User: The target is a tetratricopeptide repeat protein from Calditrichota, possibly a single domain of it. What site does this 90-residue minibinder cover?

Target: MSEMLGNRYFLARQFDKALQYFETALEQAPDNYRIKKRLIICYVYVGQIERALSFFYDIVKVDPFIIINTDPYYDDCPCLDMIPDWESRLNGEASKKEIYETLGMLYLFCERKKSIEYFRKALNETSYKATINSILKRLNALNTMKSHL

Starting binder: MRRRLSREGREEIKKRVYRLFSRVLIALMALAADDDNDDDLEELVYIRIRFKKRLRRLMRSGEGTEEDFEELLREAMEALERFARRVRRQ

Here is the predicted structure of the unmutated complex.
Amino acid sequence: MSEMLGNRYFLARQFDKALQYFETALEQAPDNYRIKKRLIICYVYVGQIERALSFFYDIVKVDPFIIINTDPYYDDCPCLDMIPDWESRLNGEASKKEIYETLGMLYLFCERKKSIEYFRKALNETSYKATINSILKRLNALNTMKSHL
Amino acid sequence: MRRRLSREGREEIKKRVYRLFSRVLIALMALAADDDNDDDLEELVYIRIRFKKRLRRLMRSGEGTEEDFEELLREAMEALERFARRVRRQ
């Protein structure tokens, strides 16, 4: 029930309501990566970028394809609409560290190359260098494996 | 005279059809969510599920024409429109 209600509010783009239901559902199923994946989006929306990054890293440590295999159109991924909003902020804000961190996370849902690009930009300014380096190592290893195939 | 779309053509029209349907659906979902109307939210989710099932079936056939995809979108949009008219009368 909590996951189902979370999914309905998430689809409706009411991420603050969805967040509450998903946190409740996660208490009952702590390893539910479907919920963790959607919580990344919810935390970005409410401005809790550190928490979003923590959940993102937890997933990438286990299996980055949980996020990479998102079909942004079939799944109605909010990333398609959130990315332009965050990119527009690059024109106006003095500090870009959270913007680069956020775009790195959002782009993994739809375009892995841009995700890597933004995480590299984030390294220059981020407070989370160790975490972002670990993310980049995991994502770049996938490109190396593709090259051997 | 119906022209089969290439694999790339089918993927492109799938994206366009999804975006057009989804923009209206999500707007209606947001209105129902603002009112905490669980019954309306559930109906909209049902309309979405039916649309996704029919679109998946068309994609798997490999024989869909542009007209087939546009007809599917038209029928799905009519379902959303009927929903919107009913809600507005209440």

Expert: The site has two parts. One runs from target Leu5 to Lys17, with nonpolar surface at Tyr9, Leu11 and Ala12 among the basic Arg8, Arg13 and Lys17. The other combines Tyr73, Tyr74 and Leu80 with the acidic Asp71, Asp76 and Asp81. The binder spans both with two helices and their connecting loop. All structures and changes in binding described here are computed, not measured.

User: What does I26V do?

Expert: Binder Ile26, in the first helix, rests against target Arg13. The mutant is predicted to bind more weakly than the starting design, which is kept. Valine still reaches Arg13, but binder Asp36 loses its hydrogen bond to target Tyr9. The smaller side chain may seat the helix less snugly.

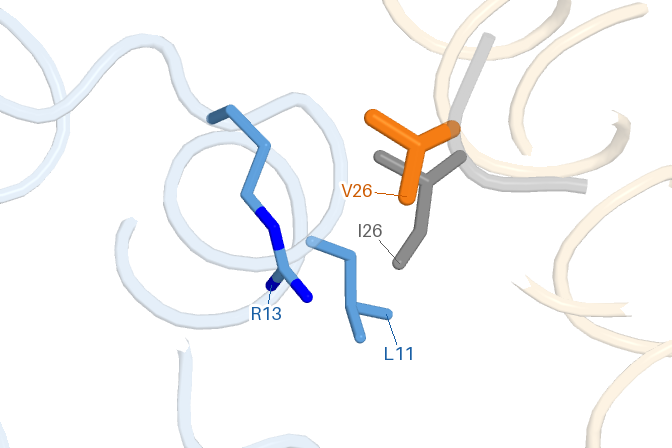
I26V beside target Leu11 and Arg13, with the old side chain gray, the new one orange and target residues blue. Each close-up shows one of several predicted models, with close polar atoms joined by dashes; some don't hold up in repeat predictions, and the text doesn't count them.

User: And L41M, in the second helix?

Expert: Binder Leu41 only grazes target Tyr9. This mutation is predicted to stabilize the complex and is carried forward. Met41 lies against the ring, probably because its longer, flexible side chain reaches where branched leucine cannot.

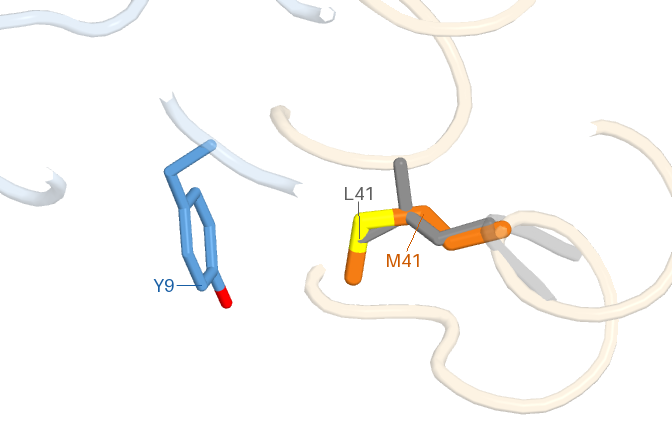
L41M beside target Tyr9.

User: What if A33L is added?

Expert: Binder Ala33, late in the first helix, touches target Tyr9. The mutant is predicted to bind far more weakly than the best design so far. Leucine contacts target Arg8 as well as Tyr9, but distant binder Arg19 leaves target Tyr73 and Leu80. The added bulk may tilt the helix.

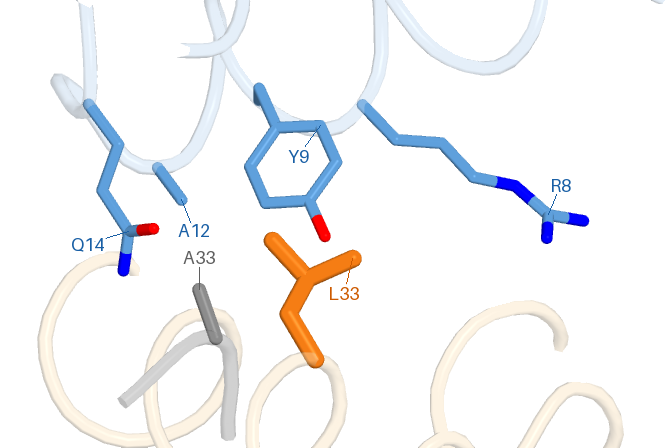
A33L among target Arg8, Tyr9, Ala12 and Gln14.

User: How about E42S with R48H?

Expert: In the second helix, binder Glu42 brushes target Arg8, while Arg48 touches target Leu11 and forms a salt bridge with Asp76. The pair is predicted to destabilize the complex greatly. Ser42 and His48 hydrogen-bond to Arg8 and Asp76 respectively, but binder Ser22 loses its bond to Asp76. That loss may matter, though neither mutation can be blamed alone.

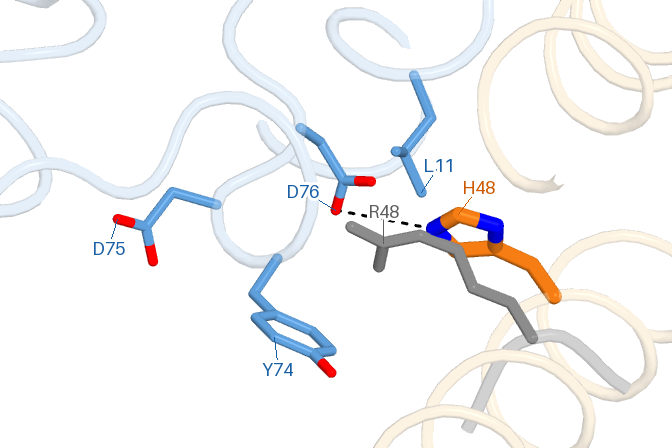
R48H near target Leu11, Tyr74, Asp75 and Asp76.

User: What happens with K14Y?

Expert: Binder Lys14, in the first helix, forms a salt bridge with target Asp71. Predicted binding is about the same, so lysine stays. Tyrosine hydrogen-bonds to target Asp71 and the Tyr74 backbone and leans on Tyr73, which plausibly offsets the lost charge pair.

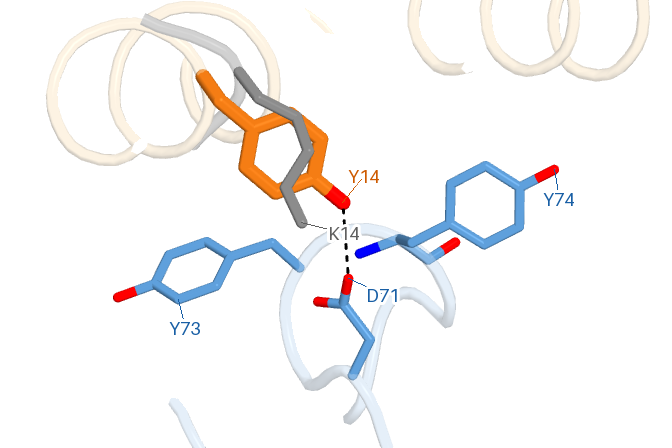
K14Y near target Asp71, Tyr73 and Tyr74.

User: And A30L?

Expert: Binder Ala30, in the first helix, lies just within reach of target Ala12 and Gln14. The mutant is predicted to bind much more weakly. It has no reliable bound arrangement, so its contacts are unknown, but there may be too little room for leucine.

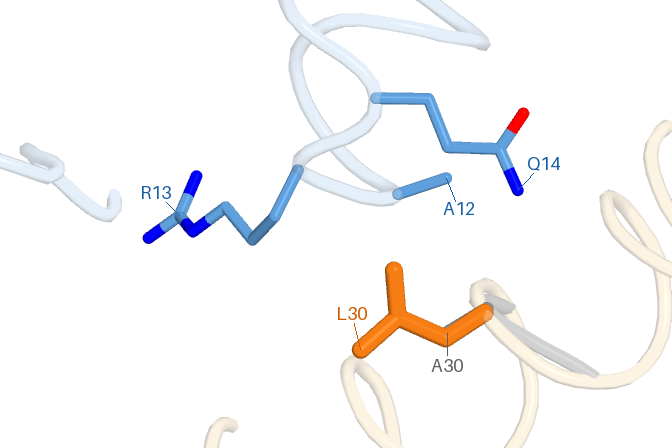
A30L laid onto the earlier design's pose, near target Ala12, Arg13 and Gln14.

User: What about R16T with R48H?

Expert: Binder Arg16, in the first helix, has no lasting target contact, while Arg48 meets target Leu11 and Asp76. Together the mutations are predicted to destabilize the complex. Thr16 stays clear of the target, and His48 keeps both partners, with a hydrogen bond replacing the salt bridge. Binder Ser22 again loses Asp76, suggesting that histidine disturbs this polar network.

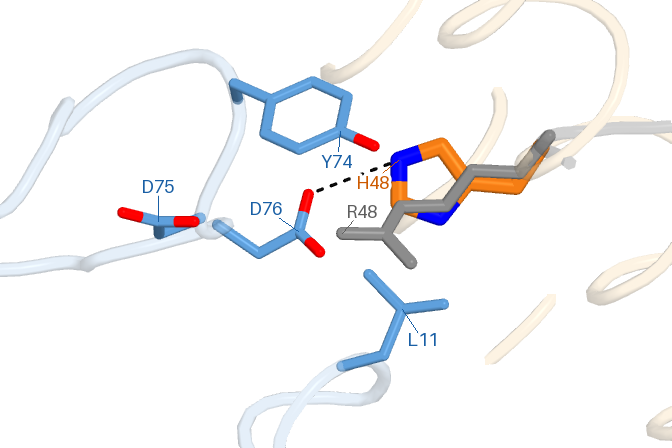
R48H with target Leu11, Tyr74, Asp75 and Asp76.

User: And R48N alone?

Expert: This replaces the same arginine, next to target Leu11 and Asp76. The complex is predicted to be about as stable, and Arg48 stays. Asparagine gives up Leu11 but hydrogen-bonds to Asp76, and binder Ser22 keeps its own bond. The salt bridge therefore seems dispensable.

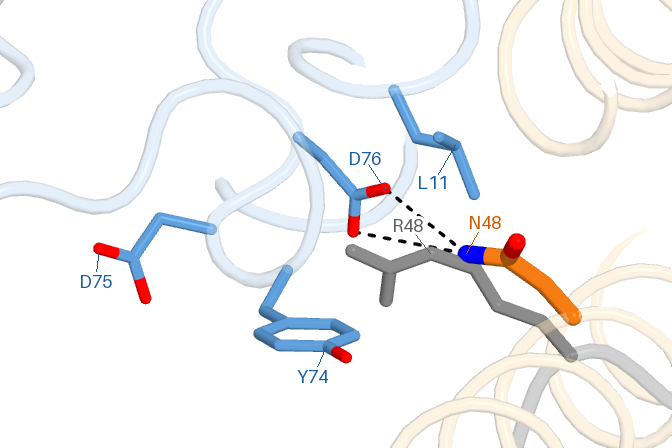
R48N near target Leu11, Tyr74, Asp75 and Asp76.

User: What do Y18N and R23K do together?

Expert: In the first helix, binder Tyr18 sits against target Tyr73 and Tyr74, and Arg23 skims target Asp81. This mutant is predicted to bind more tightly, so both mutations join L41M in the best design so far. Asn18 touches only Tyr73, Lys23 has no steady partner, and binder Lys52 gains a salt bridge to target Asp76. Removing the bulky ring may allow that pairing, though the mutations' effects are not separated.

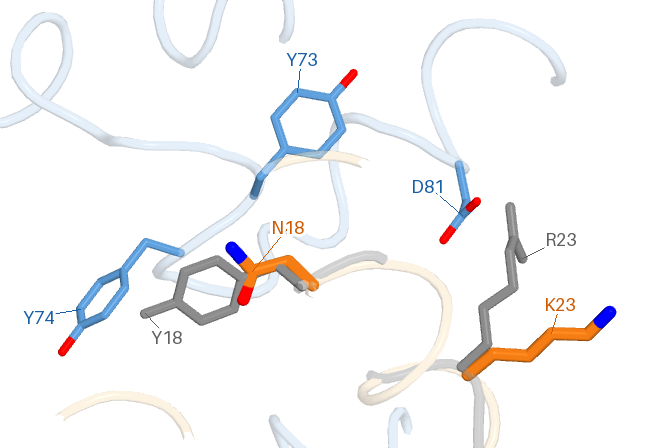
Y18N and R23K with target Tyr73, Tyr74 and Asp81.

User: How does K15L with S22G compare?

Expert: Binder Lys15 lies against target Tyr73, and Ser22, further along the first helix, hydrogen-bonds to target Asp76. Much weaker binding is predicted. Neither replacement holds a target contact, and the salt bridges to target Asp76 from Lys52 and to Asp81 from Arg19 disappear. The grip on the acidic patch probably loosens, and glycine may also weaken the helix.

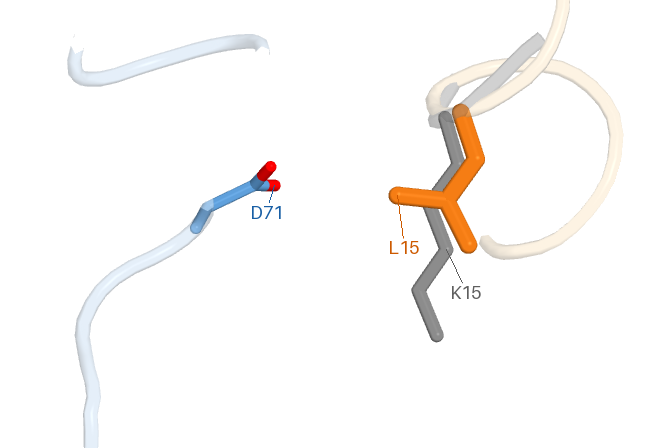
K15L near target Asp71, with the old binder laid onto the new pose.

User: And R19N with D34H?

Expert: Binder Arg19 contacts target Tyr73 and Leu80 and pairs with Asp81, while Asp34, ending the first helix, hydrogen-bonds to target Gln14. The combination is predicted to destabilize the complex. Asn19 loses all those partners and His34 scarcely reaches Gln14. Asparagine lacks arginine's length and charge, but either mutation could contribute.

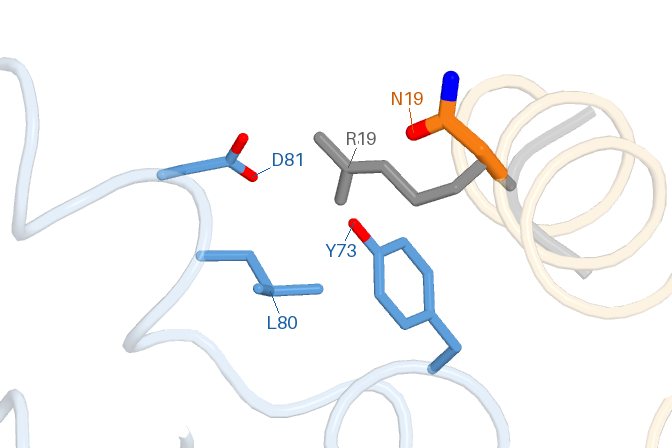
R19N near target Tyr73, Leu80 and Asp81.

User: What about D36S with K52E?

Expert: Binder Asp36, in the loop, hydrogen-bonds to target Tyr9 and pairs with Lys17. Lys52, in the second helix, engages target Tyr74 and Asp76. The mutant is predicted to bind far more weakly and cannot be placed with confidence. Plausibly, serine gives up an attraction while glutamate repels Asp76.

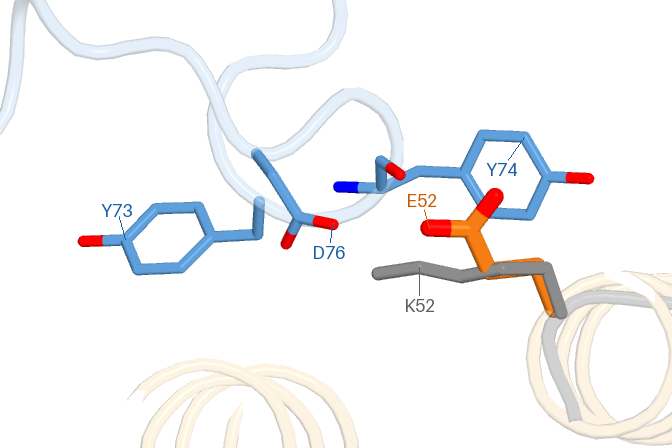
K52E laid onto the earlier design's pose, near target Tyr73, Tyr74 and Asp76.

User: And D34N with D36W?

Expert: Binder Asp34 bonds to target Gln14, and Asp36 to target Tyr9 and Lys17. These mutations are predicted to destabilize the complex severely, and no dependable structure emerges. Removing negative charge near Lys17 or crowding the loop with tryptophan could be responsible.

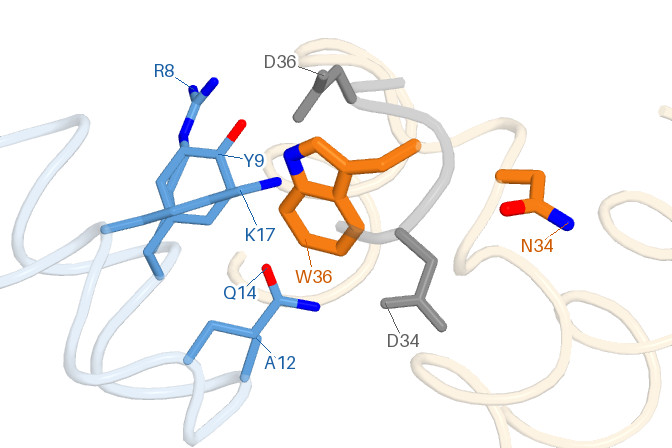
D34N and D36W laid onto the earlier design's pose, near target Arg8, Tyr9, Ala12, Gln14 and Lys17.

User: What does A30L do now that Asn18 and Lys23 are present?

Expert: Binder Ala30 still lightly touches target Ala12 and Gln14. Again the mutant is predicted to bind far more weakly. The binder docks differently, with Leu30 making no steady contact, which supports the idea that the original fit cannot accommodate it.

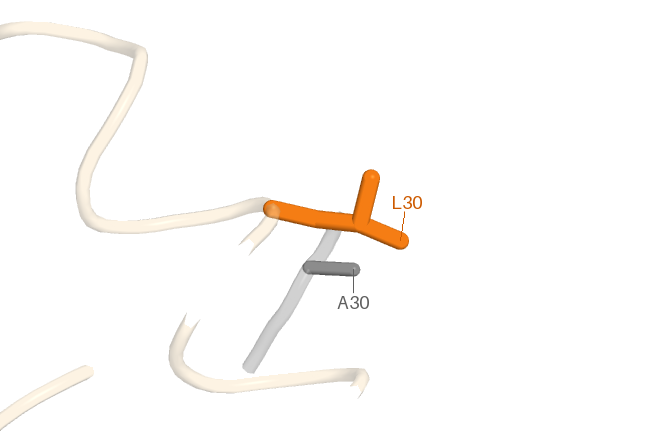
A30L with the old binder laid onto the new pose and no target residue close enough to draw.

User: How about S22T with M29L?

Expert: Binder Ser22 bonds to target Asp76, and Met29, in the same helix, nestles among target Arg8, Leu11 and Ala12. Weaker binding is predicted. Thr22 keeps the bond, but Leu29 misses Arg8, and binder Leu25 leaves target Leu11. Methionine's reach may be what is missing, although threonine cannot be ruled out.

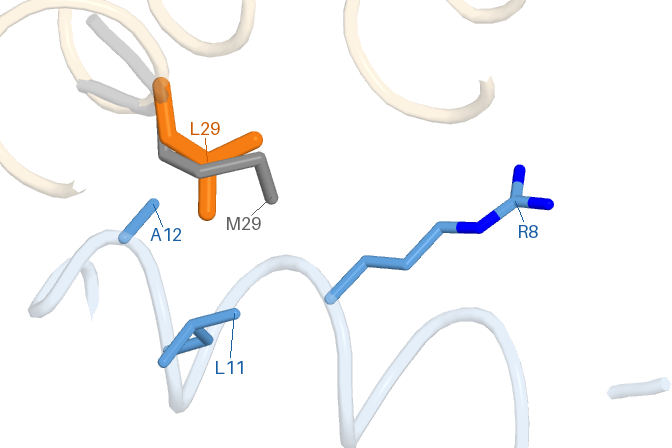
M29L among target Arg8, Leu11 and Ala12.

User: And E42R with R56M?

Expert: In the second helix, binder Glu42 rests on target Arg8, and Arg56 lies against target Tyr74 and hydrogen-bonds to it. The pair is predicted to destabilize the complex greatly. The binder shifts, leaving Arg42 without a partner, Met56 on target Tyr73 and Arg48 near the like-charged target Arg13. Repulsion from Arg8 and loss of the Tyr74 bond may both play a part.

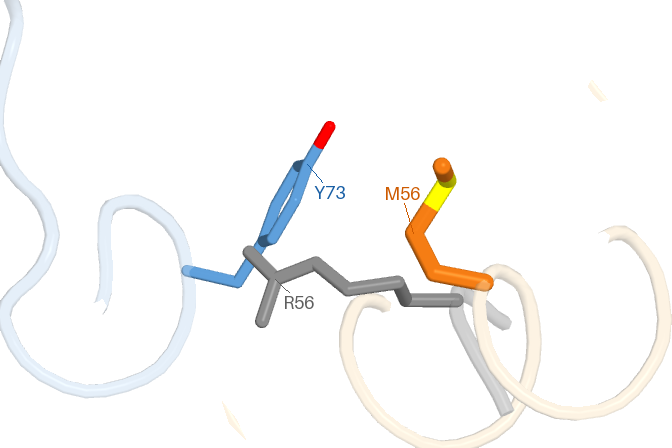
R56M near target Tyr73, with the old binder laid onto the new pose.

User: What does R56K do?

Expert: Binder Arg56 offers target Tyr74 both packing and a hydrogen bond. The mutant is predicted to bind about as tightly, and arginine stays. Lysine keeps only the packing, so a long, positive side chain seems to suffice without the bond.

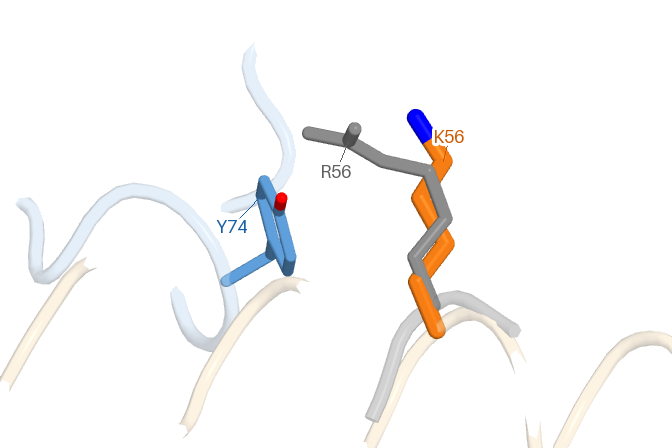
R56K beside target Tyr74.

User: What about N18Y with R19E?

Expert: Binder Asn18 touches target Tyr73, and Arg19 meets target Tyr73, Leu80 and Asp81. The prediction is much weaker binding. Tyr18 regains target Tyr74, but Glu19 keeps only Tyr73, and binder Ser22 and Lys52 lose their bonds to target Asp76. Glutamate probably repels the acidic patch, and restoring tyrosine may add to the cost.

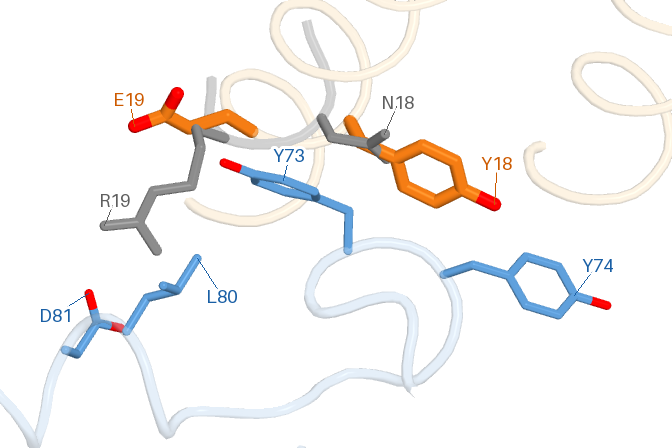
N18Y and R19E near target Tyr73, Tyr74, Leu80 and Asp81.

User: And R56I?

Expert: Here binder Arg56, the partner of target Tyr74, becomes a branched, nonpolar residue. This is predicted to destabilize the complex substantially. Ile56 still touches Tyr74, but distant contacts go, including binder Met29 with target Arg8 and binder Asp36 with target Tyr9. Since lysine is tolerated, lost length or charge is a likelier cause than the lost hydrogen bond.

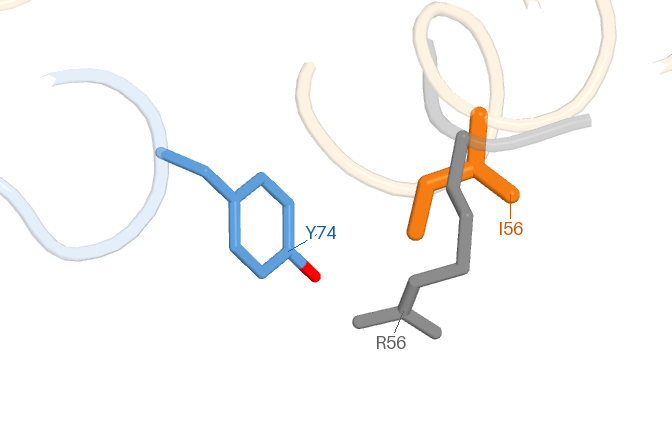
R56I beside target Tyr74.

User: Which design is best overall?

Expert: The one carrying Y18N, R23K and L41M. It is predicted to bind far more tightly than the start, with a confidently modelled interface.

Final binder: MRRRLSREGREEIKKRVNRLFSKVLIALMALAADDDNDDDMEELVYIRIRFKKRLRRLMRSGEGTEEDFEELLREAMEALERFARRVRRQ

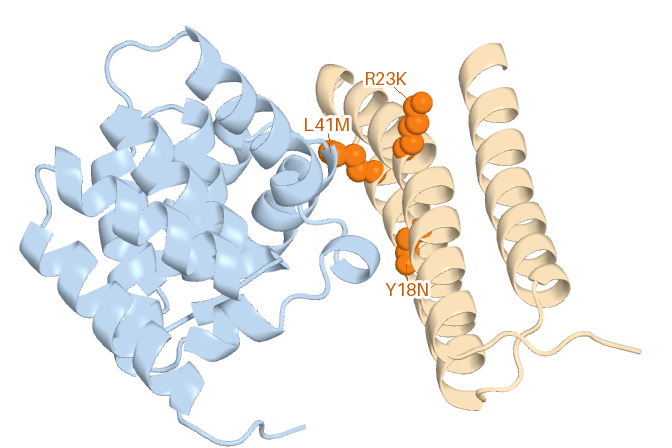
The final complex, with the target pale blue, the binder pale orange and side chains that differ from the start as orange spheres.

User: What does this target want from a binder?

Expert: At the target's basic patch, the predictions favor flexible nonpolar side chains, namely binder Met41 against target Tyr9 and probably Met29 against Arg8, Leu11 and Ala12. They also prefer isoleucine to valine at binder position 26, and small residues at 30 and 33. The binder's acidic Asp34, Asp36 and Glu42 look worth keeping, though they change only in paired mutations.

At the acidic patch, they favor a long, positive side chain at binder position 56 and, judging from paired mutations, at 19 and 52. A small hydrogen-bonding residue at 22 appears to suit target Asp76. Asn18 is favored together with Lys23, while position 14 tolerates tyrosine and 48 tolerates asparagine.

The predictions argue against leucine's bulk at binder positions 30 and 33, isoleucine at 56, probably histidine at 48, and charge reversals that bring like charges together. Extra contacts at one position are a poor guide, because they can come with losses across the interface.